Q: What is the target?

A: It is a mycobacterial HypC/HybG/HupF family chaperone, involved in hydrogenase formation. The site lies mostly on its strands, with help from loops and a helix.

Q: Here is the target sequence: MCLGIPGQVVRMLDGYNDQVALVDVVGEHRKVNVGMLPEETFAPGDWVIIHMGFVVEKTDKAGAEEAMAGLKLMGSGGGEPEGIN

And the starting nanobody: QVQLVETGGGLVQAGGSLRLSCAASGRTSSIKRMAWFRQAPGTEREFVALINDEGDTKYADSVKGRFVISRDNDKNMAYLQMNSLKSEDTAIYYCGAAVTESGYLSSDEEAYAYWGQGTQVTVSS

A model of the two together, with the target as the first chain:
């Protein structure tokens, strides 16, 4: 089981040899390393699971929703964001 | 997977009007926001206006009250009505599209994954 935060790829960032994506994580943009999945390609709109600043899994919207639901169930009151524009 | 094509640019006298159009094709159901940016020679690309898939809009201060952005989701079109044009509005206007589902009103250029080729608007005084 992967403990990770779901996000959605905004785009690949220039100047990082395709190793870094800009990812939307509940309305905030983060730079995330994709180098742990060298066989994968990443495009705008792709759903990913992030752990410790790395993409560890490529998924879909349903998988991202499941991951978010799992984080809520595992948290003791965790700091997951509410109210995203 | 999304292609954007701008049309409607041209030469216009100060005080005049133009309407720019941006046609989207490809995976258009993924588009959550469409925006217009512009770039004059020797400057960085600057935000002009955006509209999200809920119809919310945001404008740069320099164009408020003069420009109106609108969107036709059925036709996958975004429009920029530009009124009371000034010489400082002269620029190449670019249409951009963002595909992330988060719904905030981002005017940052980096939030837009897809871009058109641009259309020249020249305002003569």
């Amino acid at each position: 089981m992967c403990l990770g935060i779901p996000g959605q790829v905004v785009r690949m960032l220039d100047g990082y040899n395709d190793q870094v994506a800009l990812v939307d994580v509940v309305g905030e943009h983060r730079k995330v390393n994709v180098g742990m999945l060298p066989e994968e390609t990443f495009a705008p709109g792709d759903w990913v699971i992030i752990h410790m600043g790395f993409v560890v899994e490529k998924t879909d919207k349903a998988g991202a929703e499941e991951a978010m639901a799992g984080l809520k169930l595992m948290g003791s009151g965790g700091g997951e964001p509410e109210g995203i524009n | 997977q999304v292609q954007l094509v701008e049309t409607g640019g041209g030469l216009v006298q100060a005080g005049g009007s133009l309407r720019l159009s941006c046609a989207a094709s490809g995976r258009t159901s993924s588009i959550k926001r469409m925006a217009w940016f512009r770039q004059a020679p020797g400057t960085e690309r600057e935000f002009v206006a955006l509209i999200n898939d809920e119809g919310d809009t945001k404008y740069a201060d320099s164009v408020k009250g003069r420009f109106v952005i609108s969107r036709d989701n059925d036709k996958n079109m975004a429009y920029l009505q530009m009124n009371s044009l000034k010489s400082e509005d002269t620029a190449i206007y670019y249409c951009g599209a963002a595909v992330t589902e988060s719904g905030y009103l981002s005017s940052d250029e980096e939030a837009y994954a897809y871009w058109g080729q641009g259309t020249q608007v020249t305002v003569s005084s």

How do they meet?

A: Through the nanobody's CDR3 loop, which reaches target residues including Gln8, Arg11, Asp24, Pro44 and Lys61. Numbering runs sequentially along each chain, without an antibody scheme. All structures and binding effects here are computed, presumably reasonable guesses rather than measurements. Swaps are always in the binder, starting from the best design so far, the reference.

Q: Which way does binding move with glutamate 101 to aspartate, glutamate 110 to glutamine, alanine 111 to phenylalanine and tyrosine 114 to methionine?

A: On the target, Glu101 forms a salt bridge with Lys61, Glu110 meets Arg11 and Leu22, Ala111 grazes Val10 and His29, and Tyr114 rests on Pro44. Predicted binding moves sharply downward, with no reliable pose. The shorter aspartate may struggle to reach Lys61.

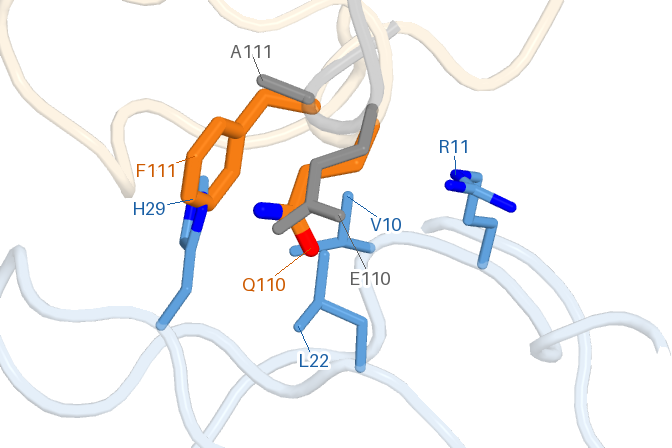
Glutamate 110 to glutamine and alanine 111 to phenylalanine, overlaid on the reference pose, with old side chains gray, new ones orange, and target Val10, Arg11, Leu22 and His29 blue. The close-ups each come from a single predicted structure, whose polar contacts are dashed; the description keeps to bonds found in a majority of the models.

Q: Where does a mutant land with valine 99 to isoleucine, glutamate 110 to serine, alanine 111 to isoleucine and tyrosine 114 to phenylalanine?

A: Val99, like Tyr114, lies against target Pro44. The mutant is predicted far below the reference. No dependable contacts emerge, though branched bulk at 111 could crowd the loop.

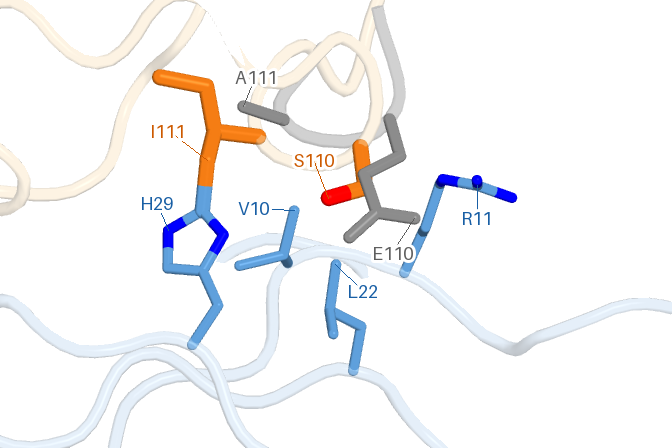
Glutamate 110 to serine and alanine 111 to isoleucine, near target Val10 and Arg11.

Q: What's the likely effect of valine 99 to leucine, threonine 100 to arginine, tyrosine 104 to histidine and alanine 111 to asparagine?

A: Thr100 nestles against target Gln8 and Val10 and hydrogen-bonds to Asp24; Tyr104 covers target Gly27 and His29. A large loss is predicted. Arginine may be too long for threonine's niche.

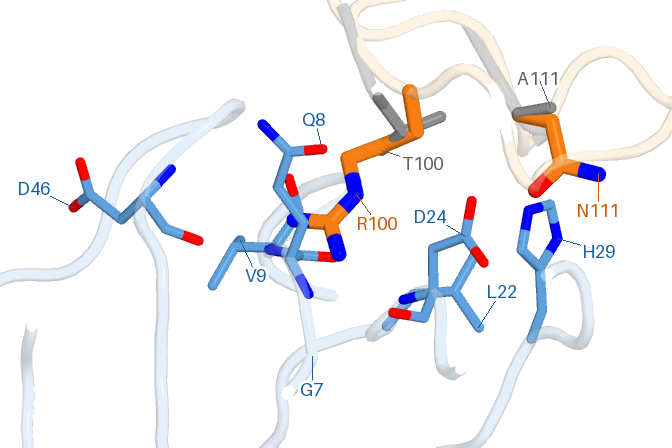
Threonine 100 to arginine and alanine 111 to asparagine, overlaid on the reference pose near target Gln8, Asp24 and His29.

Q: Which direction for threonine 100 to tyrosine, serine 102 to lysine, glycine 103 to arginine and glutamate 110 to tyrosine?

A: Ser102 hydrogen-bonds to target Asp24 and the Gly27 backbone, while Gly103 has no lasting partner. Modelled binding falls steeply. Large replacements at 100 and 102 plausibly hold the loop off the strands.

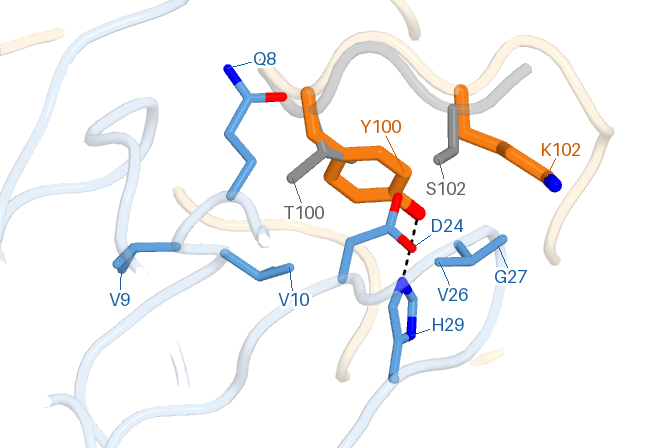
Threonine 100 to tyrosine and serine 102 to lysine, near target Gln8 and Asp24.

Q: Where do serine 102 to leucine, tyrosine 104 to arginine and alanine 113 to leucine leave the design?

A: The first two positions meet target Gly27, and Ala113 touches target Pro44. The prediction is far below the reference. Leucine cannot make serine's side-chain hydrogen bonds, which may contribute.

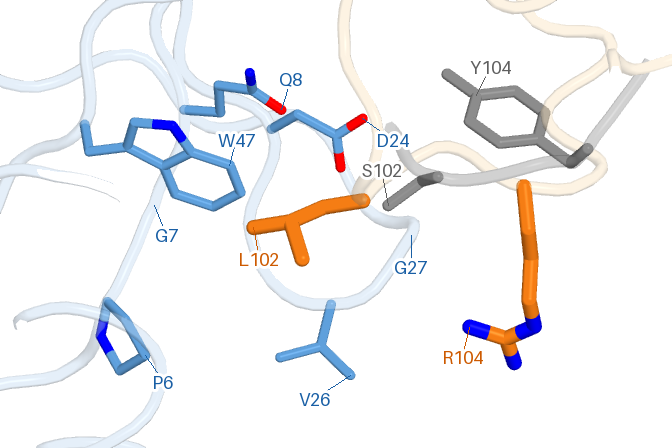
Serine 102 to leucine and tyrosine 104 to arginine, near target Asp24 and Gly27.

Q: What should follow from valine 99 to asparagine, tyrosine 104 to glutamine and tyrosine 114 to phenylalanine?

A: The originals lean on target Pro44, Gly27 and His29. A heavy loss in binding is expected. Polar asparagine may suit the nonpolar proline ring less than valine does.

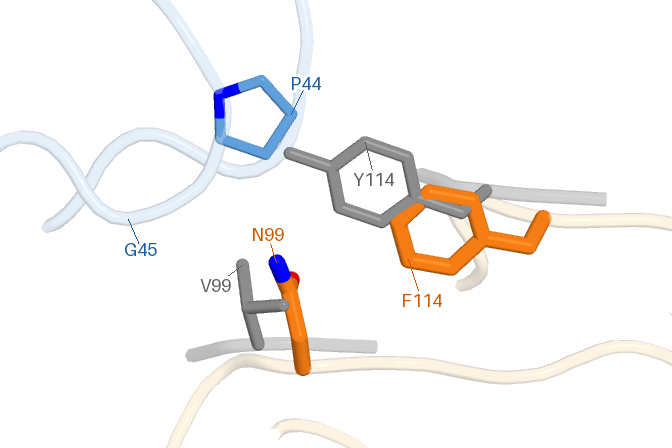
Valine 99 to asparagine and tyrosine 114 to phenylalanine, beside target Pro44.

Q: How does binding shift with serine 102 to isoleucine, tyrosine 112 to threonine and tyrosine 114 to phenylalanine?

A: Ser102 bonds to target Asp24, whereas Tyr112 only brushes target Arg11. Computed binding drops sharply. Branched, nonpolar isoleucine may fit poorly beside the aspartate.

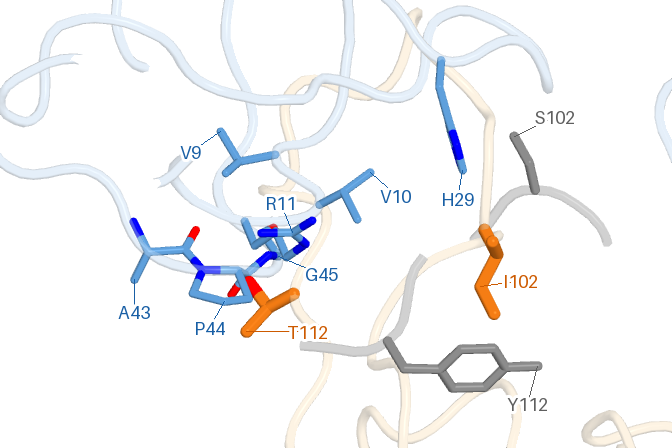
Serine 102 to isoleucine and tyrosine 112 to threonine, overlaid on the reference pose near target Arg11 and His29.

Q: How does a mutant rank with glycine 103 to aspartate, glutamate 110 to asparagine and alanine 113 to isoleucine?

A: Glu110 makes a backbone hydrogen bond with target Arg11, and Ala113 adjoins target Pro44. It ranks far lower in the prediction. Perhaps isoleucine crowds the proline, or aspartate restricts a bend that glycine allows.

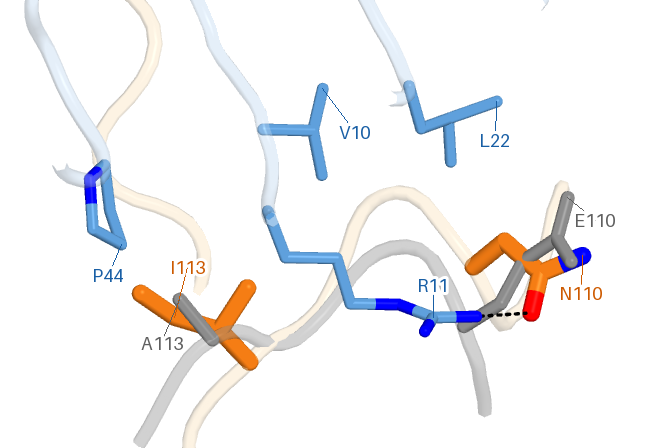
Glutamate 110 to asparagine and alanine 113 to isoleucine, near target Arg11 and Pro44.

Q: What's expected from threonine 100 to serine, glutamate 101 to aspartate and tyrosine 114 to arginine?

A: Besides its salt bridge, Glu101 lies against target Trp47 and makes a backbone hydrogen bond with target Gln8. A large loss is expected. Even conservative swaps can cost packing and reach, though the arginine could also be responsible.

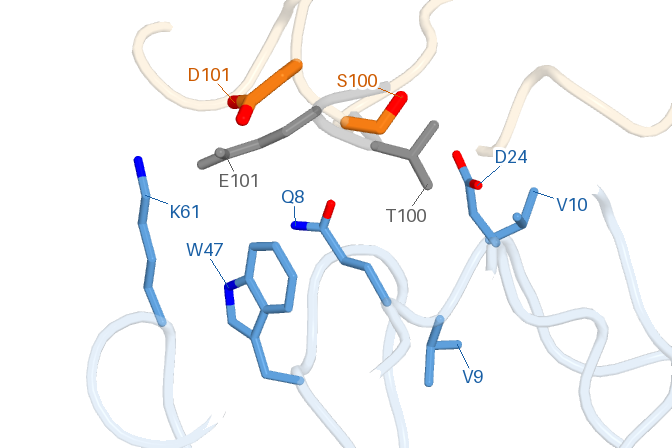
Threonine 100 to serine and glutamate 101 to aspartate, overlaid on the reference pose near target Gln8, Trp47 and Lys61.

Q: Which way with valine 99 to serine, glycine 103 to phenylalanine, tyrosine 104 to valine and tyrosine 112 to leucine?

A: Val99 and Tyr104 supply the firmer contacts, with target Pro44, Gly27 and His29. Predicted binding goes far downward. Smaller side chains there may leave those surfaces uncovered.

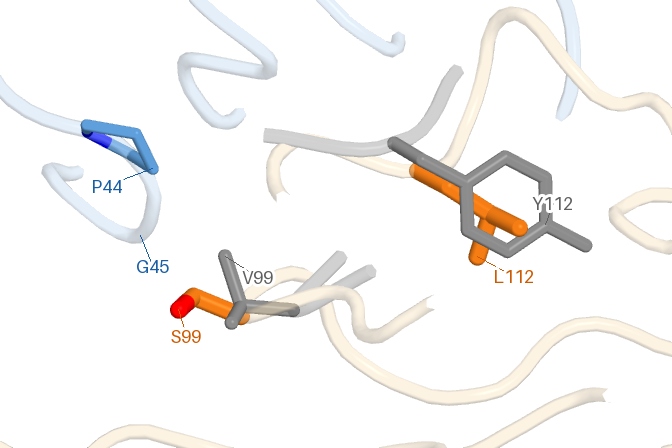
Valine 99 to serine and tyrosine 112 to leucine, near target Pro44 and Gly45.

Q: Where do serine 102 to leucine, tyrosine 104 to threonine, glutamate 110 to methionine and tyrosine 114 to leucine land?

A: The old residues span target Asp24, His29, Arg11 and Pro44. This mutant is modelled far below the reference. With no trustworthy pose, contacts cannot single out a cause.

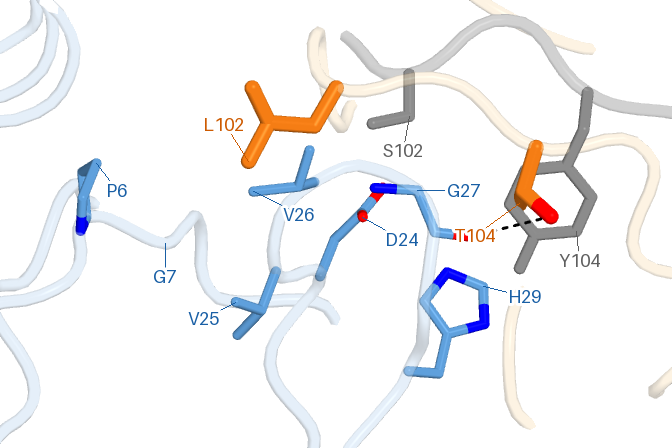
Serine 102 to leucine and tyrosine 104 to threonine, near target Asp24 and His29.

Q: What's the likely result of glutamate 101 to isoleucine, serine 102 to alanine and tyrosine 104 to leucine?

A: These meet target Lys61, Asp24 and His29, respectively. Much weaker binding is predicted. Removing the salt bridge and serine's hydroxyl together is a plausible reason.

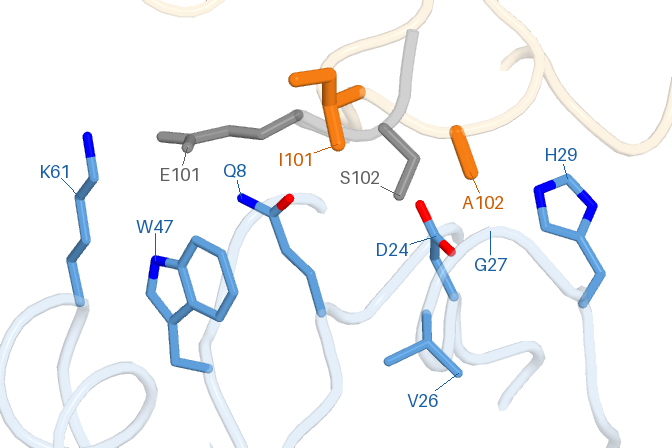
Glutamate 101 to isoleucine and serine 102 to alanine, near target Asp24, Trp47 and Lys61.

Q: Up or down for valine 99 to glycine, threonine 100 to alanine, glutamate 101 to threonine and tyrosine 114 to phenylalanine?

A: Positions 99 to 101 lie across target Pro44, Gln8 and Trp47. The computed direction is steeply down. Trimming this whole stretch probably sacrifices close packing.

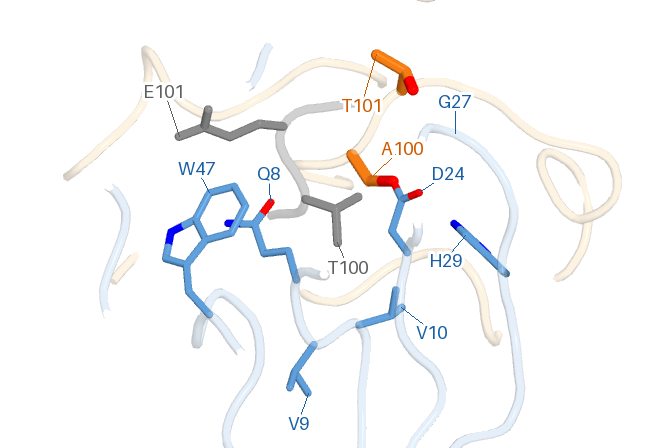
Threonine 100 to alanine and glutamate 101 to threonine, near target Gln8 and Trp47.

Q: Where does a mutant stand with valine 99 to glycine, glutamate 110 to serine and tyrosine 112 to phenylalanine?

A: The originals touch target Pro44, Leu22 and Arg11. Its predicted place is far below the reference. Glycine offers the proline no side chain and may loosen the loop.

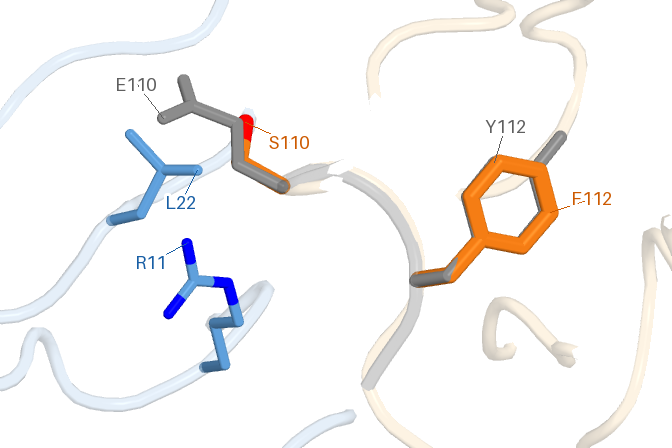
Glutamate 110 to serine and tyrosine 112 to phenylalanine, overlaid on the reference pose near target Arg11 and Leu22.

Q: What's likely with serine 102 to glutamate, glycine 103 to aspartate, tyrosine 104 to glutamate and glutamate 110 to asparagine?

A: Ser102 and Tyr104 face target Asp24, Gly27 and His29. A large loss is predicted. A run of acidic side chains may be repelled by Asp24.

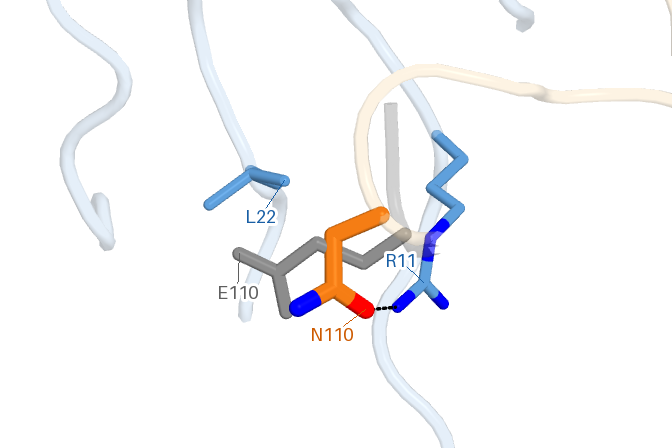
Glutamate 110 to asparagine, beside target Arg11 and Leu22.

Q: Which direction for glycine 103 to lysine, tyrosine 104 to glutamate and glutamate 110 to asparagine?

A: Gly103 has no regular contact, Tyr104 covers target Gly27 and His29, and Glu110 meets target Arg11 and Leu22. Upward: predicted binding improves, and this mutant becomes the reference.

Asn110 keeps the backbone bond to Arg11, adding another hydrogen bond and packing there in place of the Leu22 contact. Lys103 finds no stable partner, Glu104 merely skims Gly27, and Thr100 loses its hydrogen bond to target Asp24. The closer fit to Arg11 may help, but the previous mutant also carries Glu104 and Asn110. The difference lies in keeping Ser102, having lysine rather than aspartate at 103, or both, perhaps through charge balance.

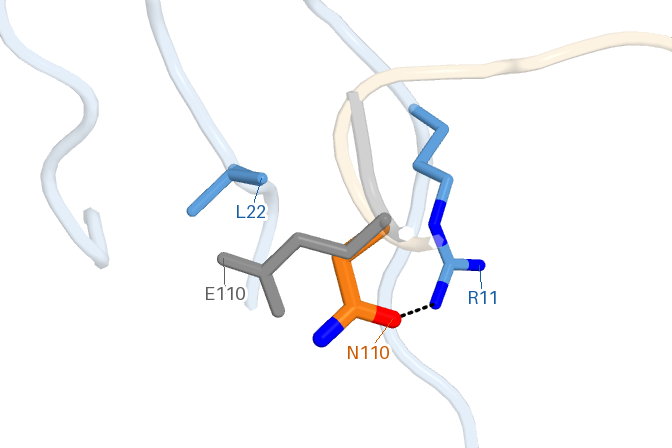
Glutamate 110 to asparagine, beside target Arg11 and Leu22.

Q: Where do valine 99 to tyrosine, glutamate 104 to asparagine, leucine 105 to tyrosine and asparagine 110 to tyrosine land?

A: Val99 touches target Pro44, Glu104 skims target Gly27, Leu105 has no consistent contact, and Asn110 holds target Arg11. The mutant is predicted far above the reference and replaces it.

Tyr99 stays against Pro44 and gains a backbone hydrogen bond with target Gln8. Asn104 settles on Gly27 and bonds to its backbone. Tyr105 hydrogen-bonds to target Glu28 and lies against it and His29. Tyr110 retains the backbone bond and packing with Arg11 but drops the extra hydrogen bond, while Thr100 stops resting on target Asp24. Broad rings probably cover more surface, and a neutral amide may suit Glu28's neighborhood better than an acid, but no single swap can take the credit.

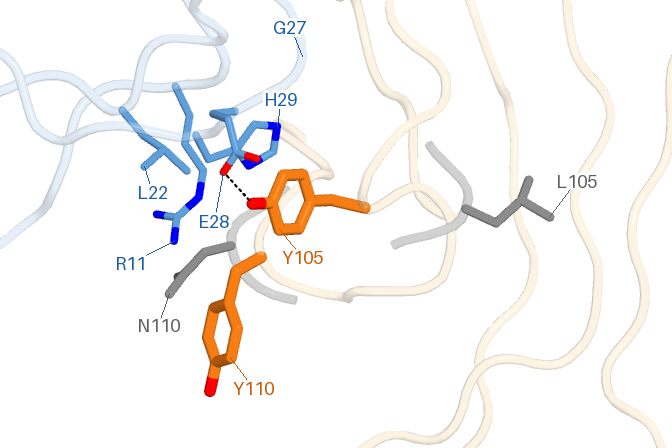
Asparagine 110 to tyrosine and leucine 105 to tyrosine, near target Arg11, Glu28 and His29.

Q: What's the likely effect of arginine 27 to serine, threonine 100 to tyrosine, serine 102 to histidine and tyrosine 110 to phenylalanine?

A: Arg27, in CDR1, grazes target Ala43. Thr100 sits on target Gln8 and Val10, Ser102 now just brushes target Asp24 and Gly27, and Tyr110 holds target Arg11. A large loss is expected, with no convincing pose. Rings at 100 and 102 may overcrowd the strands.

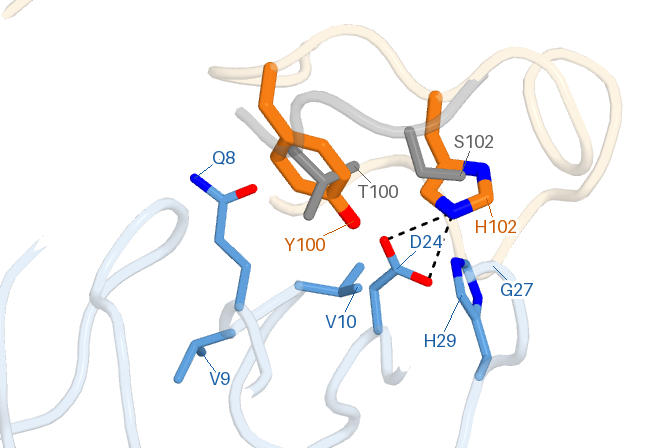
Threonine 100 to tyrosine and serine 102 to histidine, near target Gln8, Val10 and Asp24.

Q: Which way with tyrosine 99 to isoleucine, tyrosine 105 to asparagine, tyrosine 110 to tryptophan and alanine 113 to asparagine?

A: The tyrosines engage target Gln8, Pro44, Glu28, His29 and Arg11, and Ala113 also meets Pro44. Modelled binding deteriorates greatly. The pose is uncertain, but losing the rings at 99 and 105 may remove useful packing.

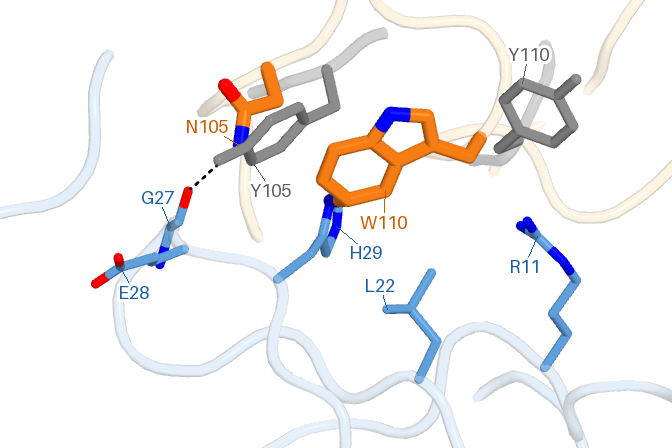
Tyrosine 110 to tryptophan and tyrosine 105 to asparagine, near target Arg11, Glu28 and His29.

Q: Which design is best overall?

A: The one carrying Tyr99, Lys103, Asn104, Tyr105 and Tyr110. It is predicted to bind far better than the start, with moderate confidence in its interface.

Its sequence is: QVQLVETGGGLVQAGGSLRLSCAASGRTSSIKRMAWFRQAPGTEREFVALINDEGDTKYADSVKGRFVISRDNDKNMAYLQMNSLKSEDTAIYYCGAAYTESKNYSSDEYAYAYWGQGTQVTVSS

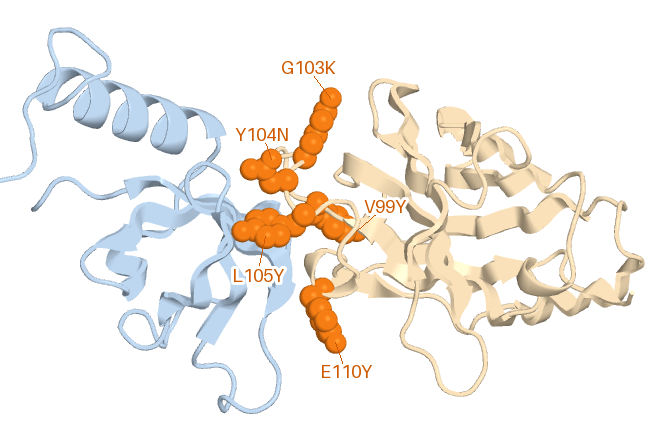
The whole final complex, with the target pale blue, the binder pale orange and side chains differing from the start as orange spheres.

Q: What does this target want from a binder?

A: The predictions favor a CDR3 with compact Thr100 against target Gln8 and Val10, and long, acidic Glu101 reaching target Trp47 and Lys61. Around these they favor Tyr99, small Ala113 and Tyr114 on target Pro44, a neutral amide at 104 for target Gly27, and tyrosines at 105 for target Glu28 and His29 and at 110 for target Arg11.

They disfavor bulk at 100, 111 or 113, shortening Glu101, replacing Ser102 or Tyr114, and an acidic run from 102 to 104. Since every mutant combines several swaps, each of these preferences remains an inference.